# Shaping a nanobody against GreA

A phenylalanine sits on a loop of our target, the bacterial transcription elongation factor GreA from the Terrabacteria group. It shares the binding site with other nonpolar side chains and an acidic stretch.

The target sequence, possibly a single domain of the protein: MDSDEVSIGKTVTFVELPDGDEEEYTIVGSAEADPFSGKISNDSPIAQALIGKVKGDEVTITTPGGDMLVKIVRVEQA

The starting binder, a nanobody: QVQLQESGGGLVQAGGSLRLSCAASGRTVSNRPVGWFRQAPGKEREFVATIVAVIDATYYTDSVKGRFTISRDNAKNTVYLQMNSLKPDDTAVYYCAASRRLLVLKDDPESYDYWGQGTQVTVSS

Modelled complex:
């Protein structure tokens, strides 16, 4: 099911620009988070950069490994 | 696509050191999990170490903690495994592996999408 904005309870698919593969994360509450199974907390830095964004947006995510630029390709109800 | 090539394996006496390299080509792995696995004859492949760049974290299996160090050089698109105080039980083919995901890395080989060909490490007693 398509959805307008990234928020808790959504599954977000994005690609790292310019040539990354698609990757998918489900945004959940802190108690349900398991980042290594693809469930990221809504208060994590990755989720916080994506929340409020929509399909087609290019978003900079700041990480300890450096900044990464991603493009949101799908937002779906989890 | 990512191609991974291990190097630095060889024969070493117990107590010695080796440094393995995993050179990536085709695409940068600077923000991707990269791990090392090993497989001894007659055994299942086992997790050794991984580096998860986006959270600046390293993980090790218990038997190598304090002896092995995983690190990366993003300018060379290369990950290293420094192996010190080597024991005969460390004898195995060592494989480098990378994930296409940022944070879904586990110590399970099925969580990694790209694999090198392996490099032999032999530790004599």

Residues are numbered sequentially along each chain, not by an antibody scheme, and CDR1 to CDR3 are the nanobody's binding loops. Every structure and binding change here comes from a model's prediction of the interface, not from measurement.

## CDR1 and CDR3

What happens if we swap the binder's arginine 32 to glutamine, in CDR1? Computed binding stays about level. Arg32 forms salt bridges with target Glu16 and Glu23, whereas glutamine only grazes Glu16. New contacts elsewhere, including binder Ser30 against target Gly65, may offset the loss. The starting design remains the running best.

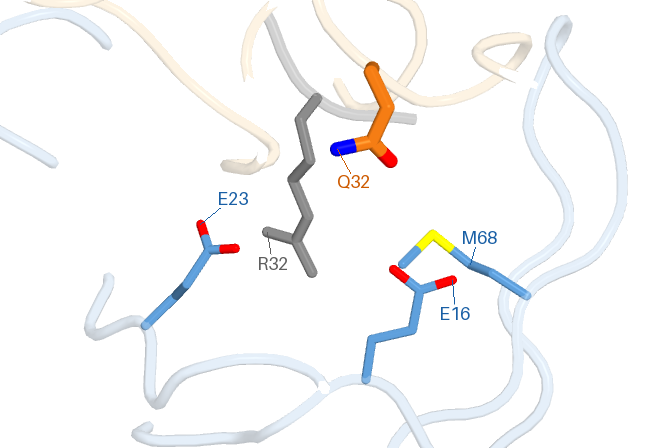
Arginine 32 to glutamine, with the old side chain gray, the new one orange, and target Glu16, Glu23 and Met68 blue. These views use one predicted model apiece and draw its polar contacts as dashes; some don't hold up in repeat predictions, and the text doesn't count them.

How about leucine 103 to phenylalanine, in CDR3? This variant ranks better and becomes the running best. Leucine rests against target Tyr25 and Pro35, while phenylalanine meets Pro35 and the helix residue Ile46. The larger ring probably fills this nonpolar patch more fully.

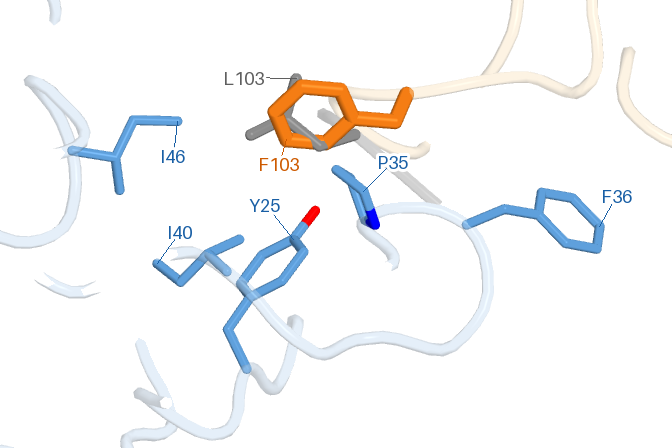
Leucine 103 to phenylalanine, among target Tyr25, Pro35, Phe36, Ile40 and Ile46.

What do we get from arginine 27 to tyrosine in CDR1, together with leucine 105 to tryptophan in CDR3? Computed binding goes down, and neither swap is kept. Arg27 lies against target Asp19 and pairs with Asp21, while binder Leu105 touches the target's loop phenylalanine, Phe36. The variant cannot be placed reliably, so lost charge pairing and tryptophan's bulk are only possible causes.

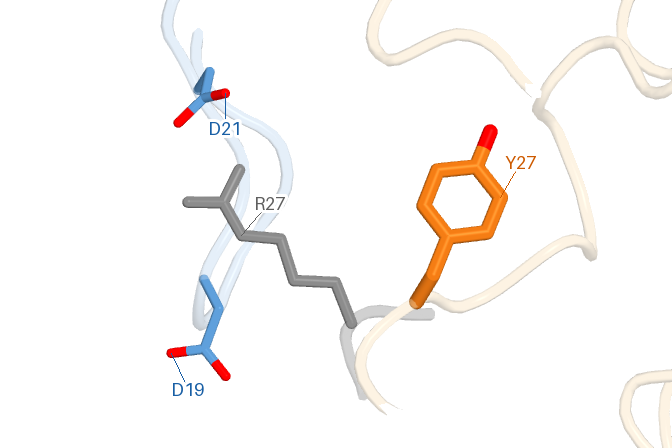
Arginine 27 to tyrosine, beside target Asp19 and Asp21.

Where does arginine 32 to tyrosine take us? It is predicted to strengthen binding, and we carry it forward. The salt bridges give way to a ring that leans on target Glu16 and hydrogen bonds to it, and binder Arg27 now pairs with Glu16 too. With glutamine level and tyrosine ahead, fit seems to matter more here than positive charge.

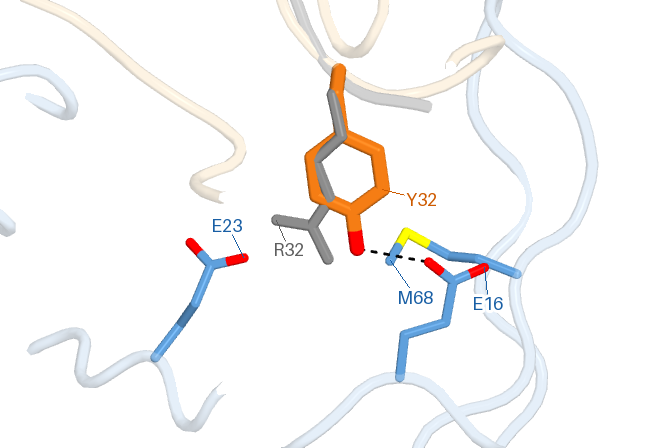
Arginine 32 to tyrosine, near target Glu16, Glu23 and Met68.

What would you expect from valine 104 to proline with lysine 106 to phenylalanine, both in CDR3? The calculation favors the pair, which joins the running best. Lys106 has no lasting partner, but Phe106 settles against target Phe36. Position 104 only brushes that ring, before and after. Aromatic packing may help, or proline may stiffen the loop, but we cannot divide the credit.

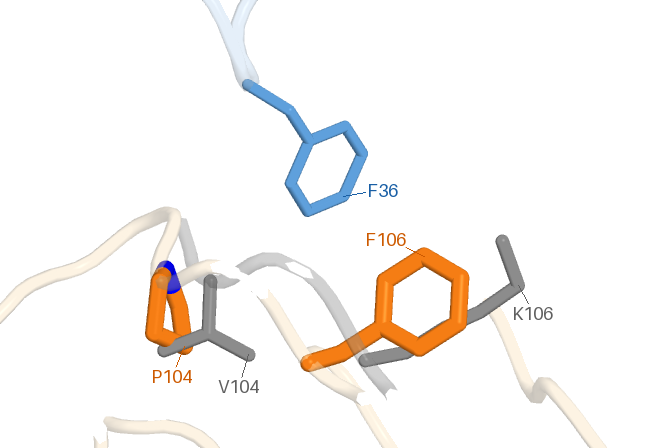
Valine 104 to proline and lysine 106 to phenylalanine, beside target Phe36.

And valine 34 to isoleucine, in CDR1? The variant ranks about the same, so valine stays. Neither side chain keeps contact with the target, which may be why the extra carbon makes little difference.

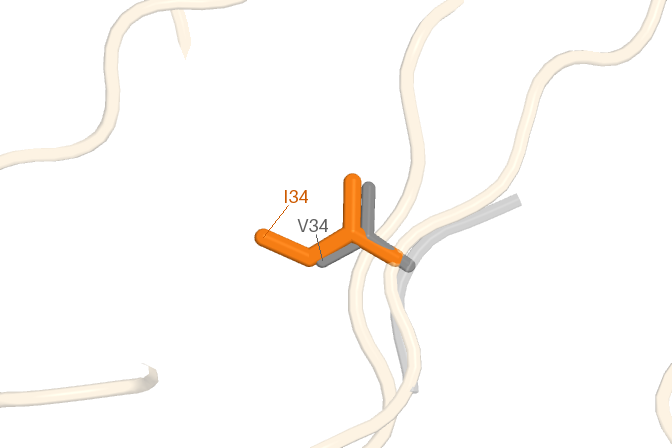
Valine 34 to isoleucine, with no target residue near enough to draw.

## The middle of CDR3 and the neighboring loops

What follows from tyrosine 32 to phenylalanine plus leucine 102 to glutamate, in CDR3? Computed binding goes down sharply, and both swaps are dropped. Leu102 nestles among target Phe14, Glu23 and Met68, with a backbone hydrogen bond to Glu23. The variant has no dependable modelled arrangement, but glutamate would bring negative charge to a greasy spot beside an acid. Phe32 would also lack the hydroxyl that bonds to target Glu16, so either swap could contribute.

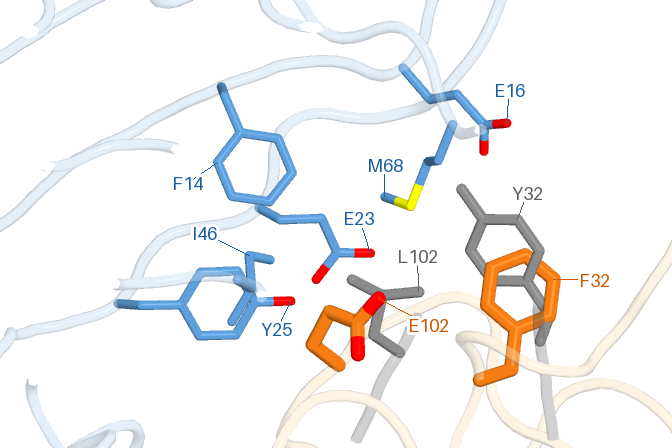
Leucine 102 to glutamate and tyrosine 32 to phenylalanine, with target Phe14, Glu16, Glu23 and Met68.

What does one added hydroxyl do, in phenylalanine 103 to tyrosine? It is expected to hurt, so Phe103 stays. In the running best, the ring touches target Tyr25, Pro35, Phe36 and Ile46. Tyrosine keeps all but Ile46, suggesting that a polar tip suits this hydrophobic patch poorly.

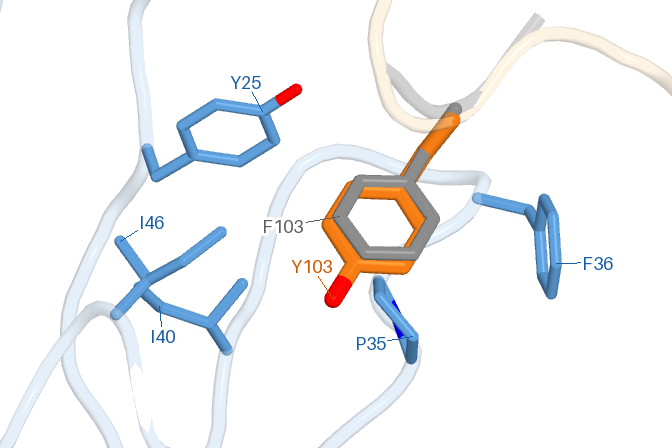
Phenylalanine 103 to tyrosine, among target Tyr25, Pro35, Phe36 and Ile46.

What if phenylalanine 103 to tyrosine comes with valine 54 to isoleucine, in CDR2? This variant ranks worse than the running best and is set aside. Ile54 keeps valine's contact with target Thr63 and reaches Ile46, which Tyr103 again gives up. Hydrogen bonds from binder Asn31 and Ala53 to the target backbone also disappear. Reaching Ile46 from another loop apparently does not compensate.

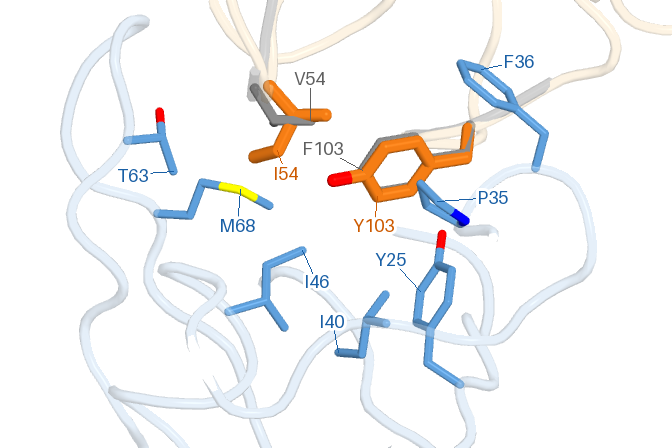
Phenylalanine 103 to tyrosine and valine 54 to isoleucine, with target Tyr25, Phe36, Ile46 and Thr63.

How does phenylalanine 103 to histidine fare? It is strongly disfavored by the calculation, and phenylalanine remains. The binder's placement becomes uncertain, leaving no new contacts to read. A smaller, more polar ring plausibly makes a poor partner for target Pro35 and Ile46.

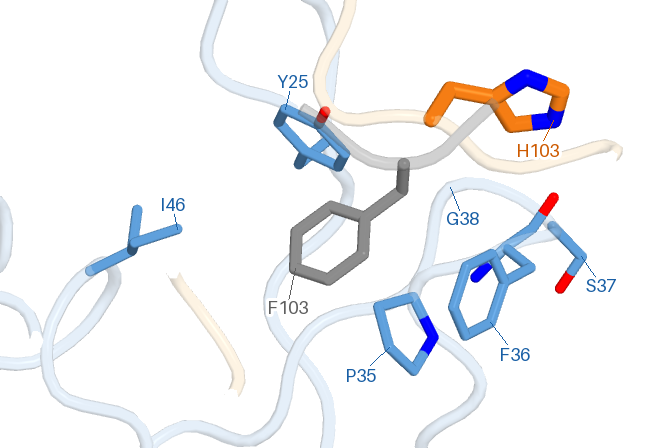
Phenylalanine 103 to histidine, overlaid on the earlier design's pose, near target Tyr25, Pro35, Phe36 and Ile46.

What about leucine 105 to aspartate and aspartate 113 to asparagine, further along CDR3? Computed binding goes up, and both swaps enter the running best. Leu105 only skims target Phe36, Asp105 has no stable partner on the target, and position 113 has none before or after. The contacts do not explain this gain.

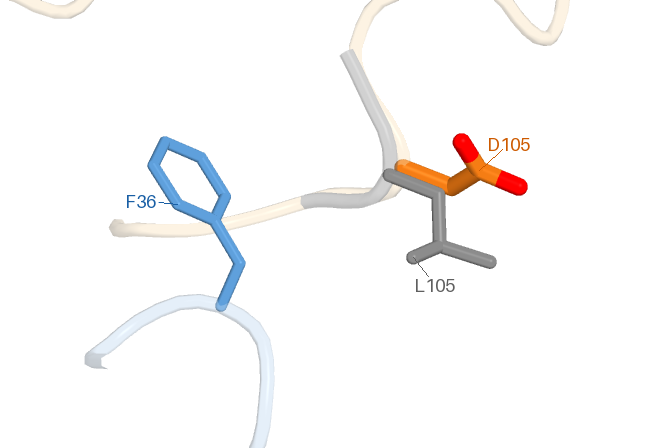
Leucine 105 to aspartate, near target Phe36.

## CDR2 alongside CDR3

How would you rank valine 52 to histidine in CDR2, combined with leucine 102 to phenylalanine? It ranks far worse and is not kept. Val52 lies against target Phe36, and binder Leu102 against target Phe14, Glu23 and Met68. With no trustworthy structure for the variant, we can only infer that histidine may be too polar or phenylalanine too bulky.

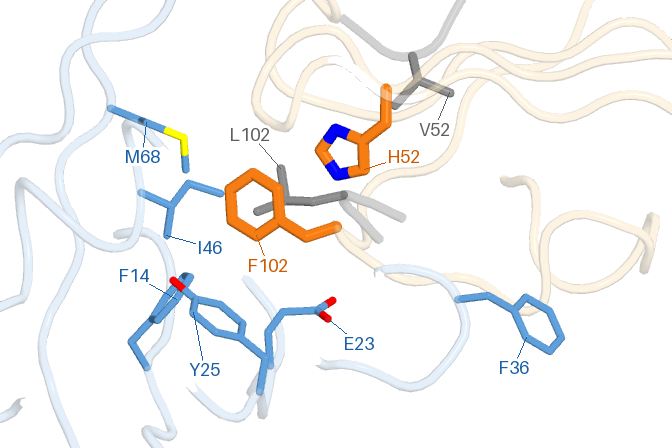
Leucine 102 to phenylalanine and valine 52 to histidine, with target Phe14, Glu23, Phe36 and Met68.

What comes of tyrosine 59 to leucine in CDR2, with leucine 102 to arginine? The pair is predicted to weaken binding greatly, so the running best stands. The model finds no convincing way to seat this variant. Arginine might seem a match for target Glu23, but it would also bring charge against Phe14 and Met68. Meanwhile, losing binder Tyr59 takes an aromatic partner from target Phe36, and either change may be responsible.

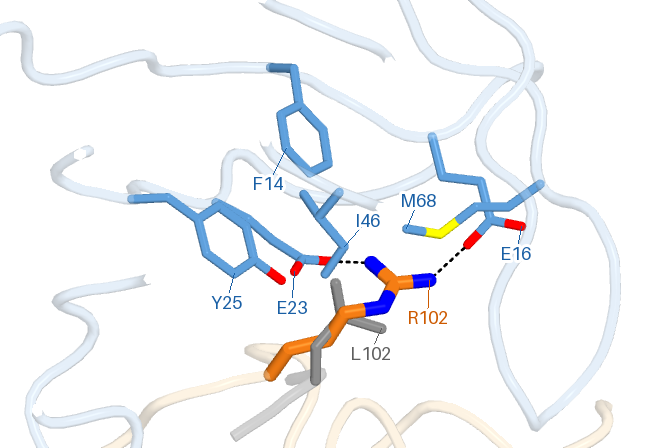
Leucine 102 to arginine, among target Phe14, Glu16, Glu23 and Met68.

What does valine 54 to isoleucine do alone? Computed binding is essentially unchanged, and Val54 stays. Isoleucine adds target Ile46 to the contact with Thr63, but binder Ala53 loses its backbone hydrogen bond with target Gly65, perhaps an even trade. This points to Tyr103 as the likely liability when those swaps come together.

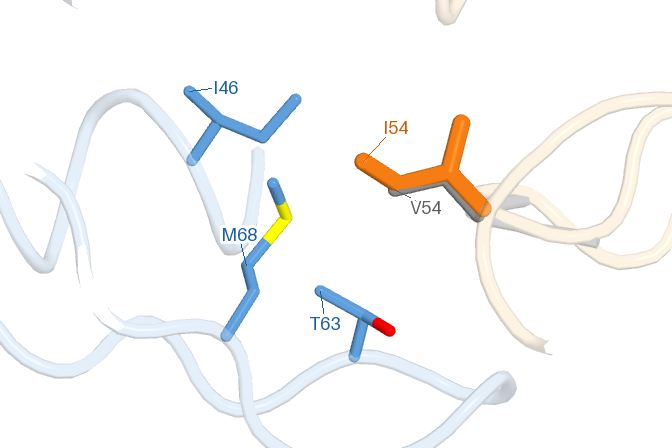
Valine 54 to isoleucine, beside target Ile46, Thr63 and Met68.

And if CDR2 takes both valine 52 to leucine and isoleucine 55 to aspartate? Computed binding goes down steeply, and we keep neither. Val52 sits against target Phe36, while binder Ile55 lightly meets Phe36 and Pro64. The new complex is too uncertain to inspect, but leucine may crowd the target's ring, or aspartate may sit badly among nonpolar neighbors.

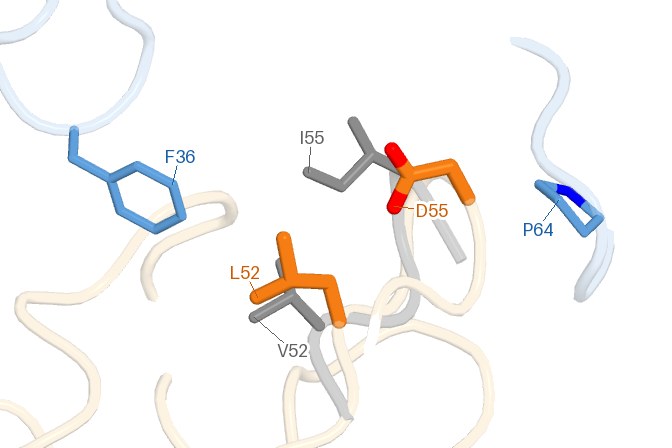
Valine 52 to leucine and isoleucine 55 to aspartate, near target Phe36 and Pro64.

What is your guess for arginine 101 to glycine with phenylalanine 103 to tyrosine, in CDR3? The pair is expected to hurt badly and is left behind. Arg101 makes only glancing contact with target Glu22 and Glu23, and the variant's contacts cannot be read with confidence. Tyr103 alone costs less in an earlier running best, so glycine may add to the damage by loosening the loop.

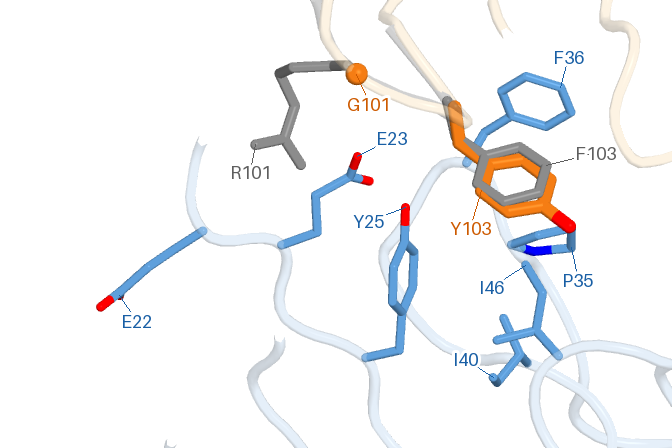
Phenylalanine 103 to tyrosine and arginine 101 to glycine, with target Glu22, Glu23, Tyr25 and Ile46.

## The whole interface

The best design overall carries Tyr32, Phe103, Pro104, Asp105, Phe106 and Asn113. It ranks far better than the start, and its interface is predicted with confidence.

Its sequence: QVQLQESGGGLVQAGGSLRLSCAASGRTVSNYPVGWFRQAPGKEREFVATIVAVIDATYYTDSVKGRFTISRDNAKNTVYLQMNSLKPDDTAVYYCAASRRLFPDFDDPESYNYWGQGTQVTVSS

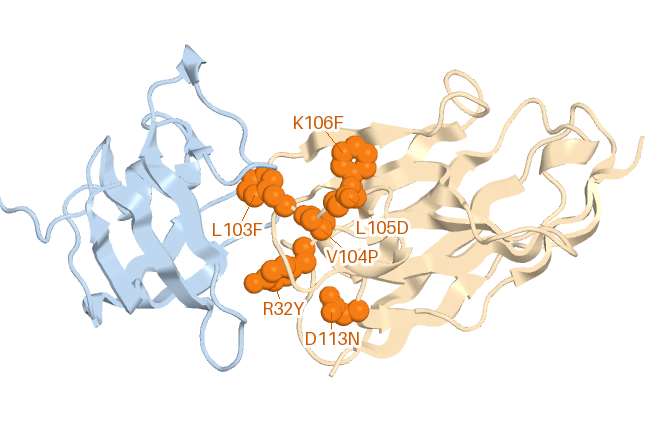
The final complex, with the target pale blue, the binder pale orange, and side chains that differ from the start as orange spheres.

So what does GreA want from a binder? The predictions favor a hydrophobic center in CDR3, with Leu102 against target Phe14 and Met68, and Phe103 against target Tyr25, Pro35, Phe36 and Ile46. In the favored design, nonpolar or aromatic side chains at binder positions 52, 59 and 106 also gather around Phe36.

Polar contacts complete the modelled interface. Binder Arg27 and Arg100 pair with the target's acidic Glu16, Asp19 and Asp21, and tyrosine is the best of the residues tried at binder position 32. Binder Ser30, Asn31 and Ala53 hydrogen bond to the target loop from Thr63 to Gly66.

The predictions argue against polar rings at binder position 103. They also disfavor every variant that puts charge or an aromatic ring at 102, or replaces Arg27, Val52, Ile55, Tyr59 or Arg101, although those warnings all rest on paired swaps.